# Stepwise substitutions in a minibinder against a response regulator receiver protein

The target is a response regulator receiver protein from *Magnetococcus marinus*.

Target sequence: MQRNGSGRKSCGTHRKVLVVDDSEDNRVLLSHYLEEYDQEVVEAVDGHEAIDKFIENNACIDLVLMDLQMPGCDGLSATQRIREWEKAHSVPRVPIVVLSAHATESHRSSSFNAGCDEFVIKPIRRKRLKKIMAQFISDR

Starting binder: NEELEEEAYRKLARLIELERELEAVKKYSKDPERILYLRAAIKQVKREIREVLERILAAARNR

The two are predicted to dock like this:
């Protein structure tokens, strides 16, 4: 049996960024920036919805922006469950960038231990988001 | 638009700082006058953020 591809199902024509944040204002600003860079956005308001949307859209999601502090299912729990789902389904890891209002070493360490690929302090400027996209979204 | 986006950034940063301060006051000093002040300040800055975001989106639609 030969496996030569990425292991991920082909997305049609629309690559997406999953934006997870319980604050409408934060989601609106991030979505505005992403759409100005021609990225389609999938939104989630908490960790449970993030997991559901990730599973529903896995083939098309190139990046997850994950708010750390959310009520109920927080960003660490959601990140861990996404990583477990990817492993269980033998799909490649999707880049997950955690967004945090708190810059402590504990929050940073916990985020990487949960499986994130980067830790960024909120709020995010447009130029910082562009750099994140360039780092983690490999195609045009 | 860069001026509006910078204003949104500054107000969001202010909101984060106010929320962190409110959390700390509620946990440690529990000063009721400080709590009342911080809650009012948070409410006001949230209104300002919403107004700035609406202006950003309106400017984008006009392009």
């Amino acid at each position: 049996m030969q496996r030569n591809g990425s292991g991920r199902k082909s997305c049609g024509t629309h690559r997406k960024v999953l934006v997870v944040d319980d604050s409408e204002d934060n989601r609106v600003l991030l979505s505005h920036y992403l759409e100005e860079y021609d990225q389609e956005v999938v939104e989630a308001v908490d960790g449970h919805e993030a997991i559901d949307k990730f599973i529903e859209n896995n083939a098309c999601i190139d990046l997850v922006l994950m708010d750390l502090q959310m009520p109920g299912c927080d960003g660490l729990s959601a990140t861990q469950r996404i990583r477990e789902w990817e492993k269980a389904h033998s799909v490649p890891r999707v880049p997950i960038v955690v967004l945090s209002a708190h810059a402590t070493e504990s929050h940073r360490s916990s985020s990487f231990n949960a499986g994130c690929d980067e830790f960024v302090i909120k709020p995010i400027r447009r130029k910082r988001l562009k750099k994140i996209m360039a780092q983690f979204i490999s195609d045009r | 638009n860069e001026e509006l986006e910078e204003e949104a950034y500054r107000k969001l940063a202010r909101l984060i700082e106010l929320e962190r301060e409110l959390e700390a006051v509620k946990k440690y000093s529990k000063d009721p006058e400080r709590i009342l002040y911080l809650r009012a300040a948070i409410k006001q800055v949230k209104r300002e953020i919403r107004e700035v975001l609406e202006r950003i989106l309106a400017a984008a639609r006009n392009r």

All structures and effects on binding described here are computational predictions, not measurements.

## Step 1: Y9→H and E54→P

Introducing Y9→H and E54→P was predicted to lower binding. Like the tyrosine, binder H9 rested against target P123 and R125 and hydrogen-bonded to R125; it also bonded to the P123 backbone. Position 54 made no lasting contact either way, but proline could have strained the binder's second helix. Neither substitution was tested alone, and both were dropped.

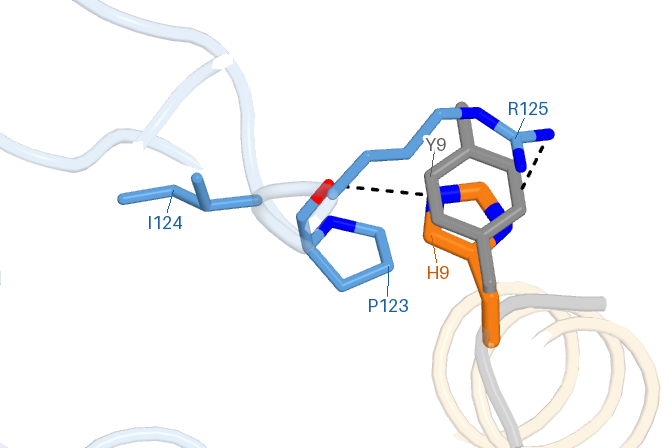
Y9→H beside target P123, I124 and R125, with the old side chain gray, the new one orange and target residues blue. Here and below, any dashes link polar atoms that lie close in one sampled model; the discussion ignores those that don't recur across predictions.

## Step 2: L57→H

For L57→H, the predicted binding verdict was strongly unfavorable. Binder L57, in the second helix, had lain against target V28 and H32, whereas histidine held on to neither. This patch probably suits a nonpolar side chain, and new packing from binder A8 and L12 did not compensate. Leucine stayed.

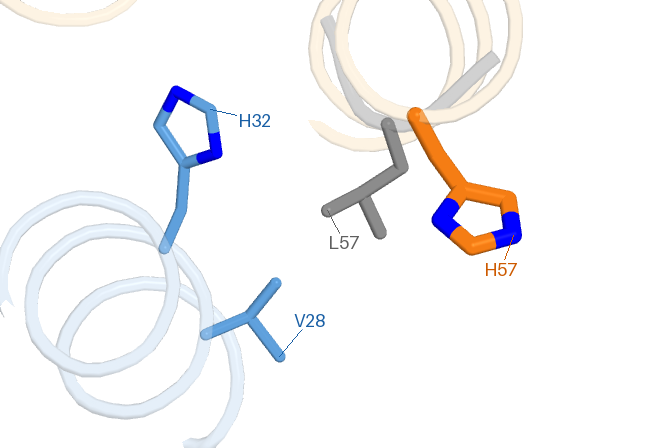
L57→H with target V28 and H32.

## Step 3: Y9→H and A60→L

Y9→H with A60→L fell far behind the working design in predicted binding. Binder H9 repeated its earlier contacts. A60 had only grazed target H32 and E36; leucine settled against H32, but binder L57 lost its contact there, possibly through crowding. The pair was discarded, despite new salt bridges from binder R50 to target E24 and D25.

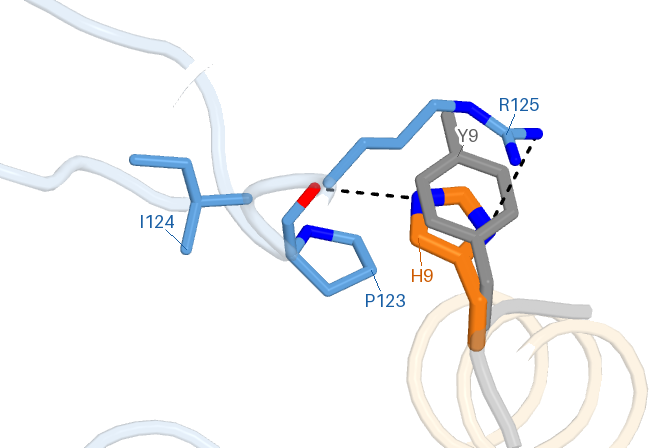
Y9→H with target P123, I124 and R125.

## Step 4: I16→K and R20→F

Introducing I16→K and R20→F was predicted to lower binding sharply. In the binder's first helix, I16 had leaned on target A101 and K122, and R20 on H102. The variant could not be placed reliably on the target. Lysine near K122 might be repelled, although phenylalanine may also have contributed. Neither was kept.

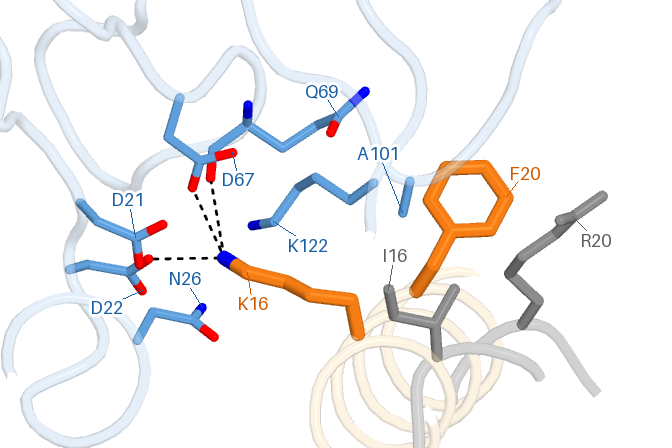
I16→K and R20→F, with target residues including A101 and K122.

## Step 5: R20→D

For R20→D, the computed verdict on binding was favorable. Arginine had simply rested against target H102, while aspartate formed a hydrogen bond with it. A short carboxylate can accept a hydrogen bond from a histidine ring, which plausibly explains the gain. D20 entered the working design.

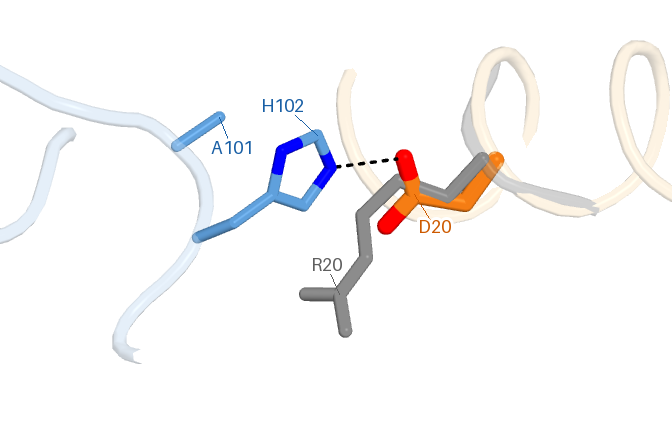
R20→D with target A101 and H102.

## Step 6: Y9→L and R63→F

Between Y9→L with R63→F and the working design, predicted binding heavily favored the working design. Leucine still touched target P123 and R125 but could not make tyrosine's hydrogen bond. At the binder's C terminus, phenylalanine gave up R63's salt bridge to target E36. Losing the aromatic ring or the charge pair could have mattered, and both original residues stayed.

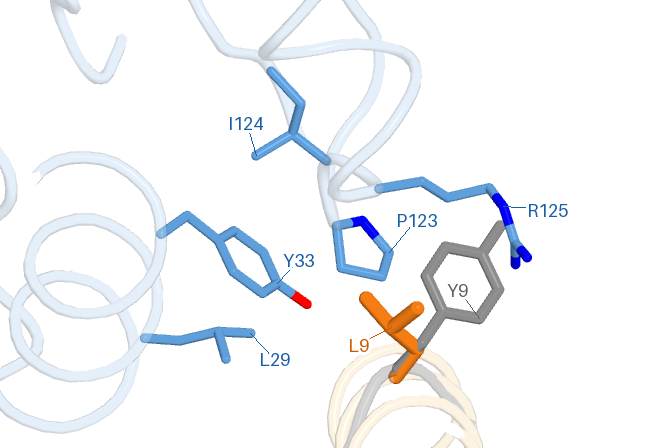
Y9→L with target residues including P123 and R125.

## Step 7: L53→Y and R63→H

Introducing L53→Y and R63→H was expected to weaken binding greatly. Tyrosine retained leucine's contacts with target D25, V28 and L29 and added a hydrogen bond to the D25 backbone. However, the bridge to target E36 vanished again, as did binder Y9's hydrogen bond to target R125. The bulkier ring may have nudged the binder out of its fit, though its effect was not isolated. The pair was dropped.

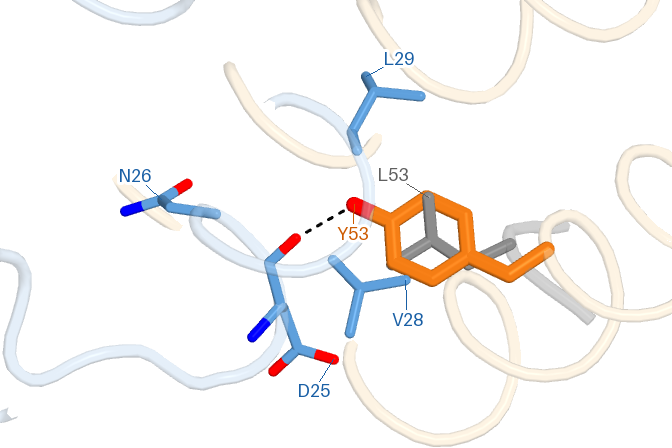
L53→Y with target D25, N26, V28 and L29.

## Step 8: I16→L and R50→N

For I16→L with R50→N, the modelled binding verdict was strongly unfavorable. Leucine met target A101 and K122 as isoleucine had, and position 50 only brushed target D25 before and after. These contacts did not explain the loss, although removing a positive charge near D25 might have contributed. Neither was retained.

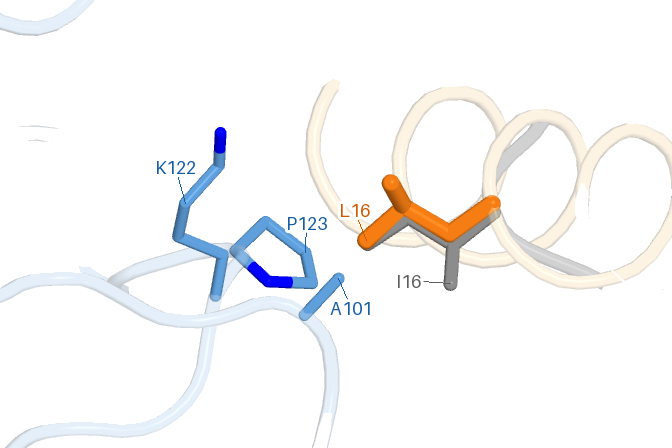
I16→L with target A101, K122 and P123.

## Step 9: E6→D

E6→D roughly tied with the working design in predicted binding. The shorter acid preserved the salt bridge to target R125, suggesting that charge mattered more than reach. Binder Y9 lost its hydrogen bond to R125 with no evident net cost. E6 remained.

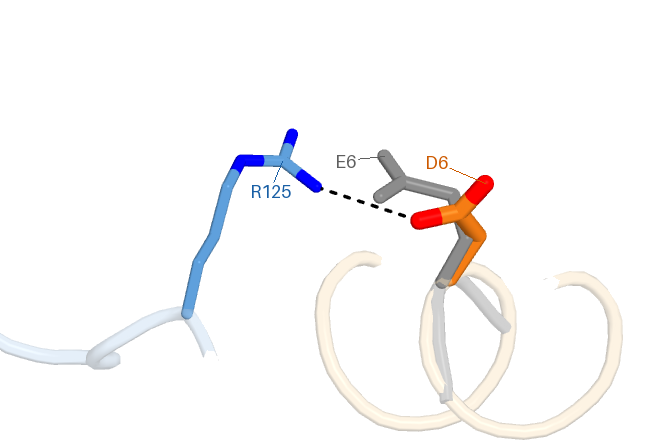
E6→D with target R125.

## Step 10: A8→I and Y9→F

Introducing A8→I and Y9→F was predicted to raise binding. Alanine had scarcely reached target L29, whereas the larger isoleucine packed against it. Phenylalanine kept an aromatic ring on target P123 and R125 without the hydrogen bond, and binder E5 gained packing against target R126. Added nonpolar contact was a plausible cause, but the credit could not be divided. Both were carried forward.

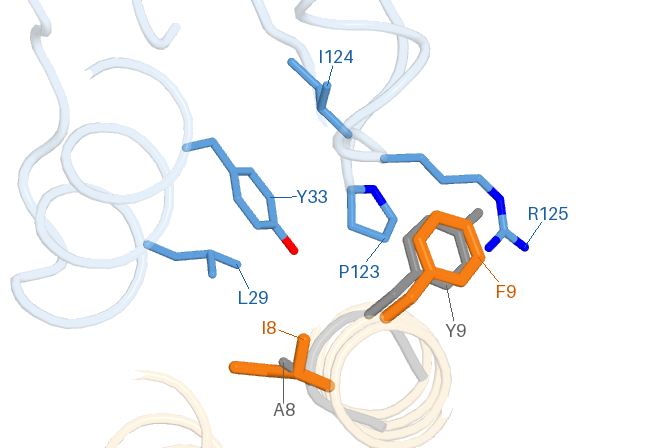
A8→I and Y9→F with target residues including L29, P123 and R125.

## Step 11: F9→I and R50→N

For F9→I with R50→N, the predicted binding verdict was strongly unfavorable. Isoleucine still contacted target P123 and R125, though without a flat ring. Binder R50 had by now formed salt bridges with target E24 and D25, which neutral asparagine could not replace. The binder shifted on the target, and either substitution could have been responsible. Both were set aside.

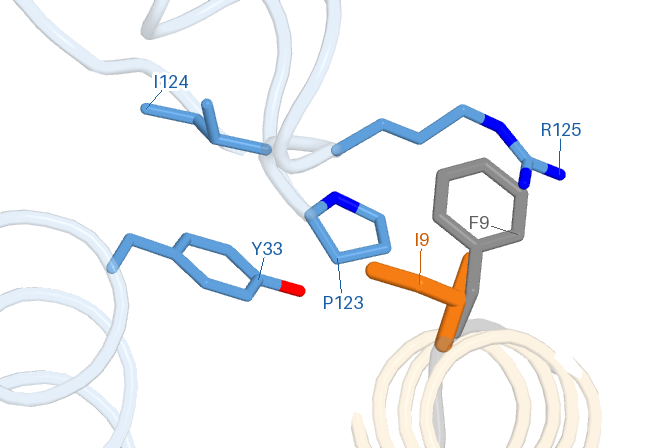
F9→I with target Y33, P123, I124 and R125.

## Step 12: L57→M

Against L57→M, the working design held the advantage in predicted binding. Both side chains lay against target H32, so the contacts offered no clear explanation. Flexible methionine may have fitted less snugly than branched leucine, which was retained.

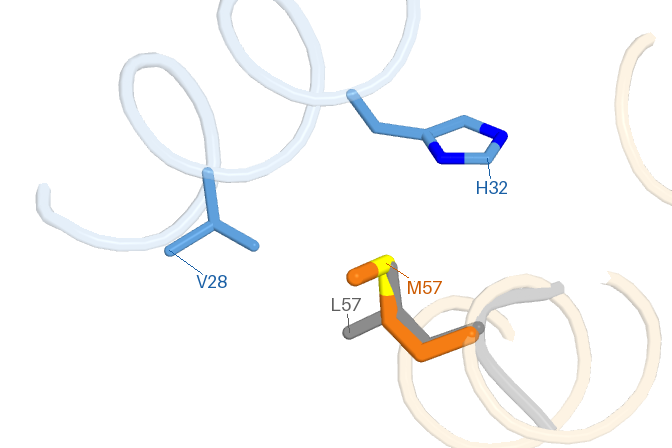
L57→M with target V28 and H32.

## Step 13: E5→V and F9→W

Introducing E5→V and F9→W was predicted to cut binding substantially. Binder E5 had packed against target Y33 and R126 and formed a salt bridge with R126, while F9 had covered P123 and R125. The binder took a different pose, in which neither new residue held a contact. The lost charge, tryptophan's bulk or both may have dislodged it, and neither substitution was kept.

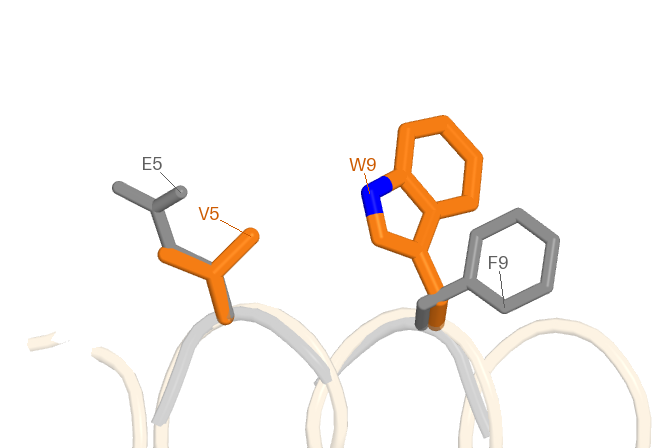
E5→V and F9→W, with the old binder laid onto the new pose and no target residue close enough to draw.

## Step 14: A59→D

For A59→D, the computed binding verdict was neutral. Neither residue made a persistent target contact from this spot late in the binder's second helix, so the added charge apparently had little to act on. A59 stayed.

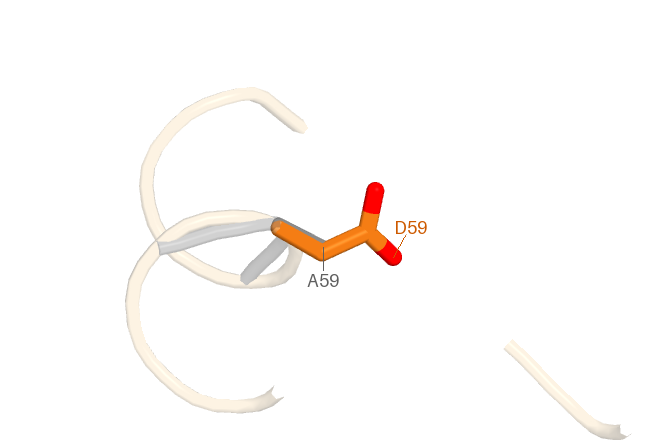
A59→D, with no target residue close enough to draw.

## Step 15: E6→R

E6→R trailed the working design by a wide margin in predicted binding. Glutamate had paired with target R125; arginine found no stable partner, and the binder adopted another pose. Since aspartate had been tolerated, the likely cause was replacing attraction to R125 with repulsion. E6 was kept.

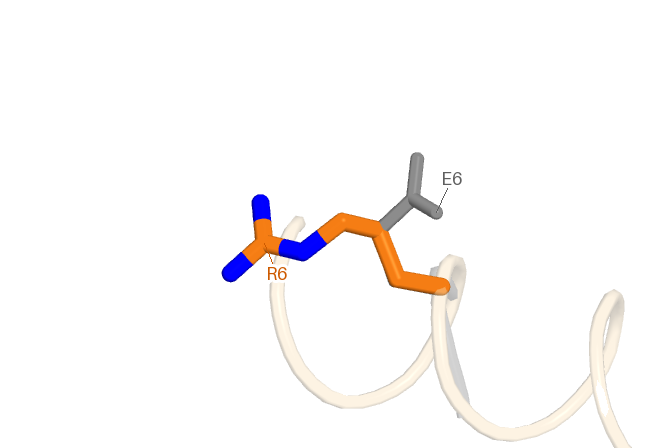
E6→R, with the old binder laid onto the new pose and no target residue close enough to draw.

## Step 16: L12→Q

Introducing L12→Q was predicted to strengthen binding. Both residues packed against target P123 from the binder's first helix, leaving the gain unexplained by contacts. Glutamine may suit a partly exposed site by packing with its carbon chain while offering its amide to water. It was carried forward.

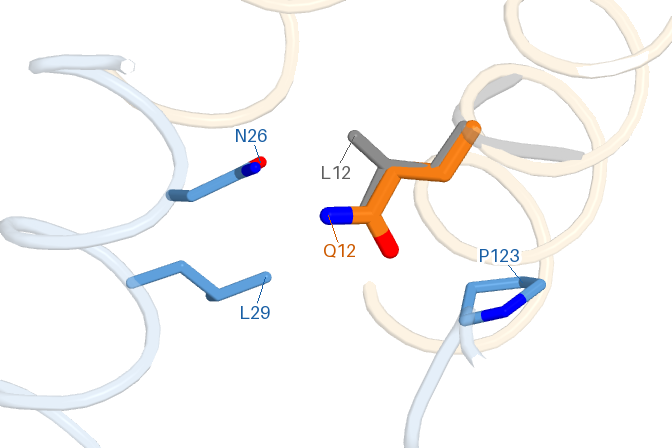
L12→Q with target N26, L29 and P123.

## The final design

The best design overall combined A8→I, Y9→F, L12→Q and R20→D. Its predicted binding was far better than the starting binder's, and its interface was modelled with confidence.

Final binder: NEELEEEIFRKQARLIELEDELEAVKKYSKDPERILYLRAAIKQVKREIREVLERILAAARNR

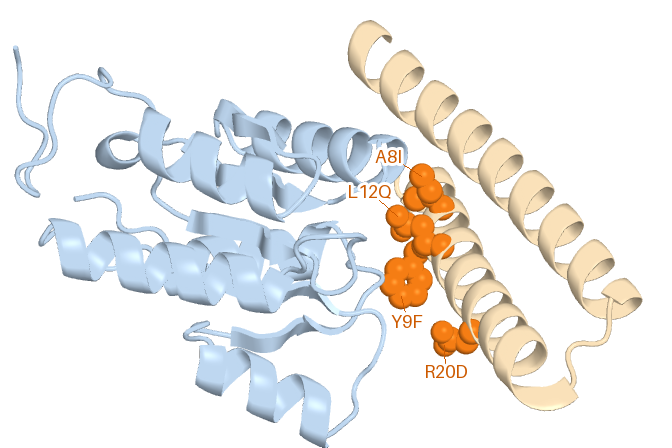
The final complex, with the target pale blue, the binder pale orange and side chains that differ from the start as orange spheres.

## What this target wants from a binder

Along the binder's first helix, the predictions favor a nonpolar I8 against target L29 and an aromatic F9 against P123, I124 and R125, although these were tested only together. Binder A13 and I16 complete the packing on target P123, A101 and K122. Glutamine is preferred over leucine at binder position 12, and aspartate over arginine at 20, where it hydrogen-bonds to target H102.

Along the second helix, the modelled interface uses aliphatic side chains: binder L53 on target D25, V28 and L29, and I56 and L57 on H32. Leucine at 57 outperformed both methionine and histidine.

Complementary charges surround this packing. The predictions favor an acid at binder position 6 for target R125. The final model also pairs binder E5 with target R126, R50 with D25, and R63 with E36; every variant that removed one of these three binder charges fared much worse, though always with a second substitution.

The clearest things to avoid are a positive charge at binder position 6 and replacement of L57. Proline within the second helix, lysine at 16, extra bulk at 53 or 60, and histidine, tryptophan or aliphatic residues at 9 are also suspect, but the predictions against them came only from paired substitutions.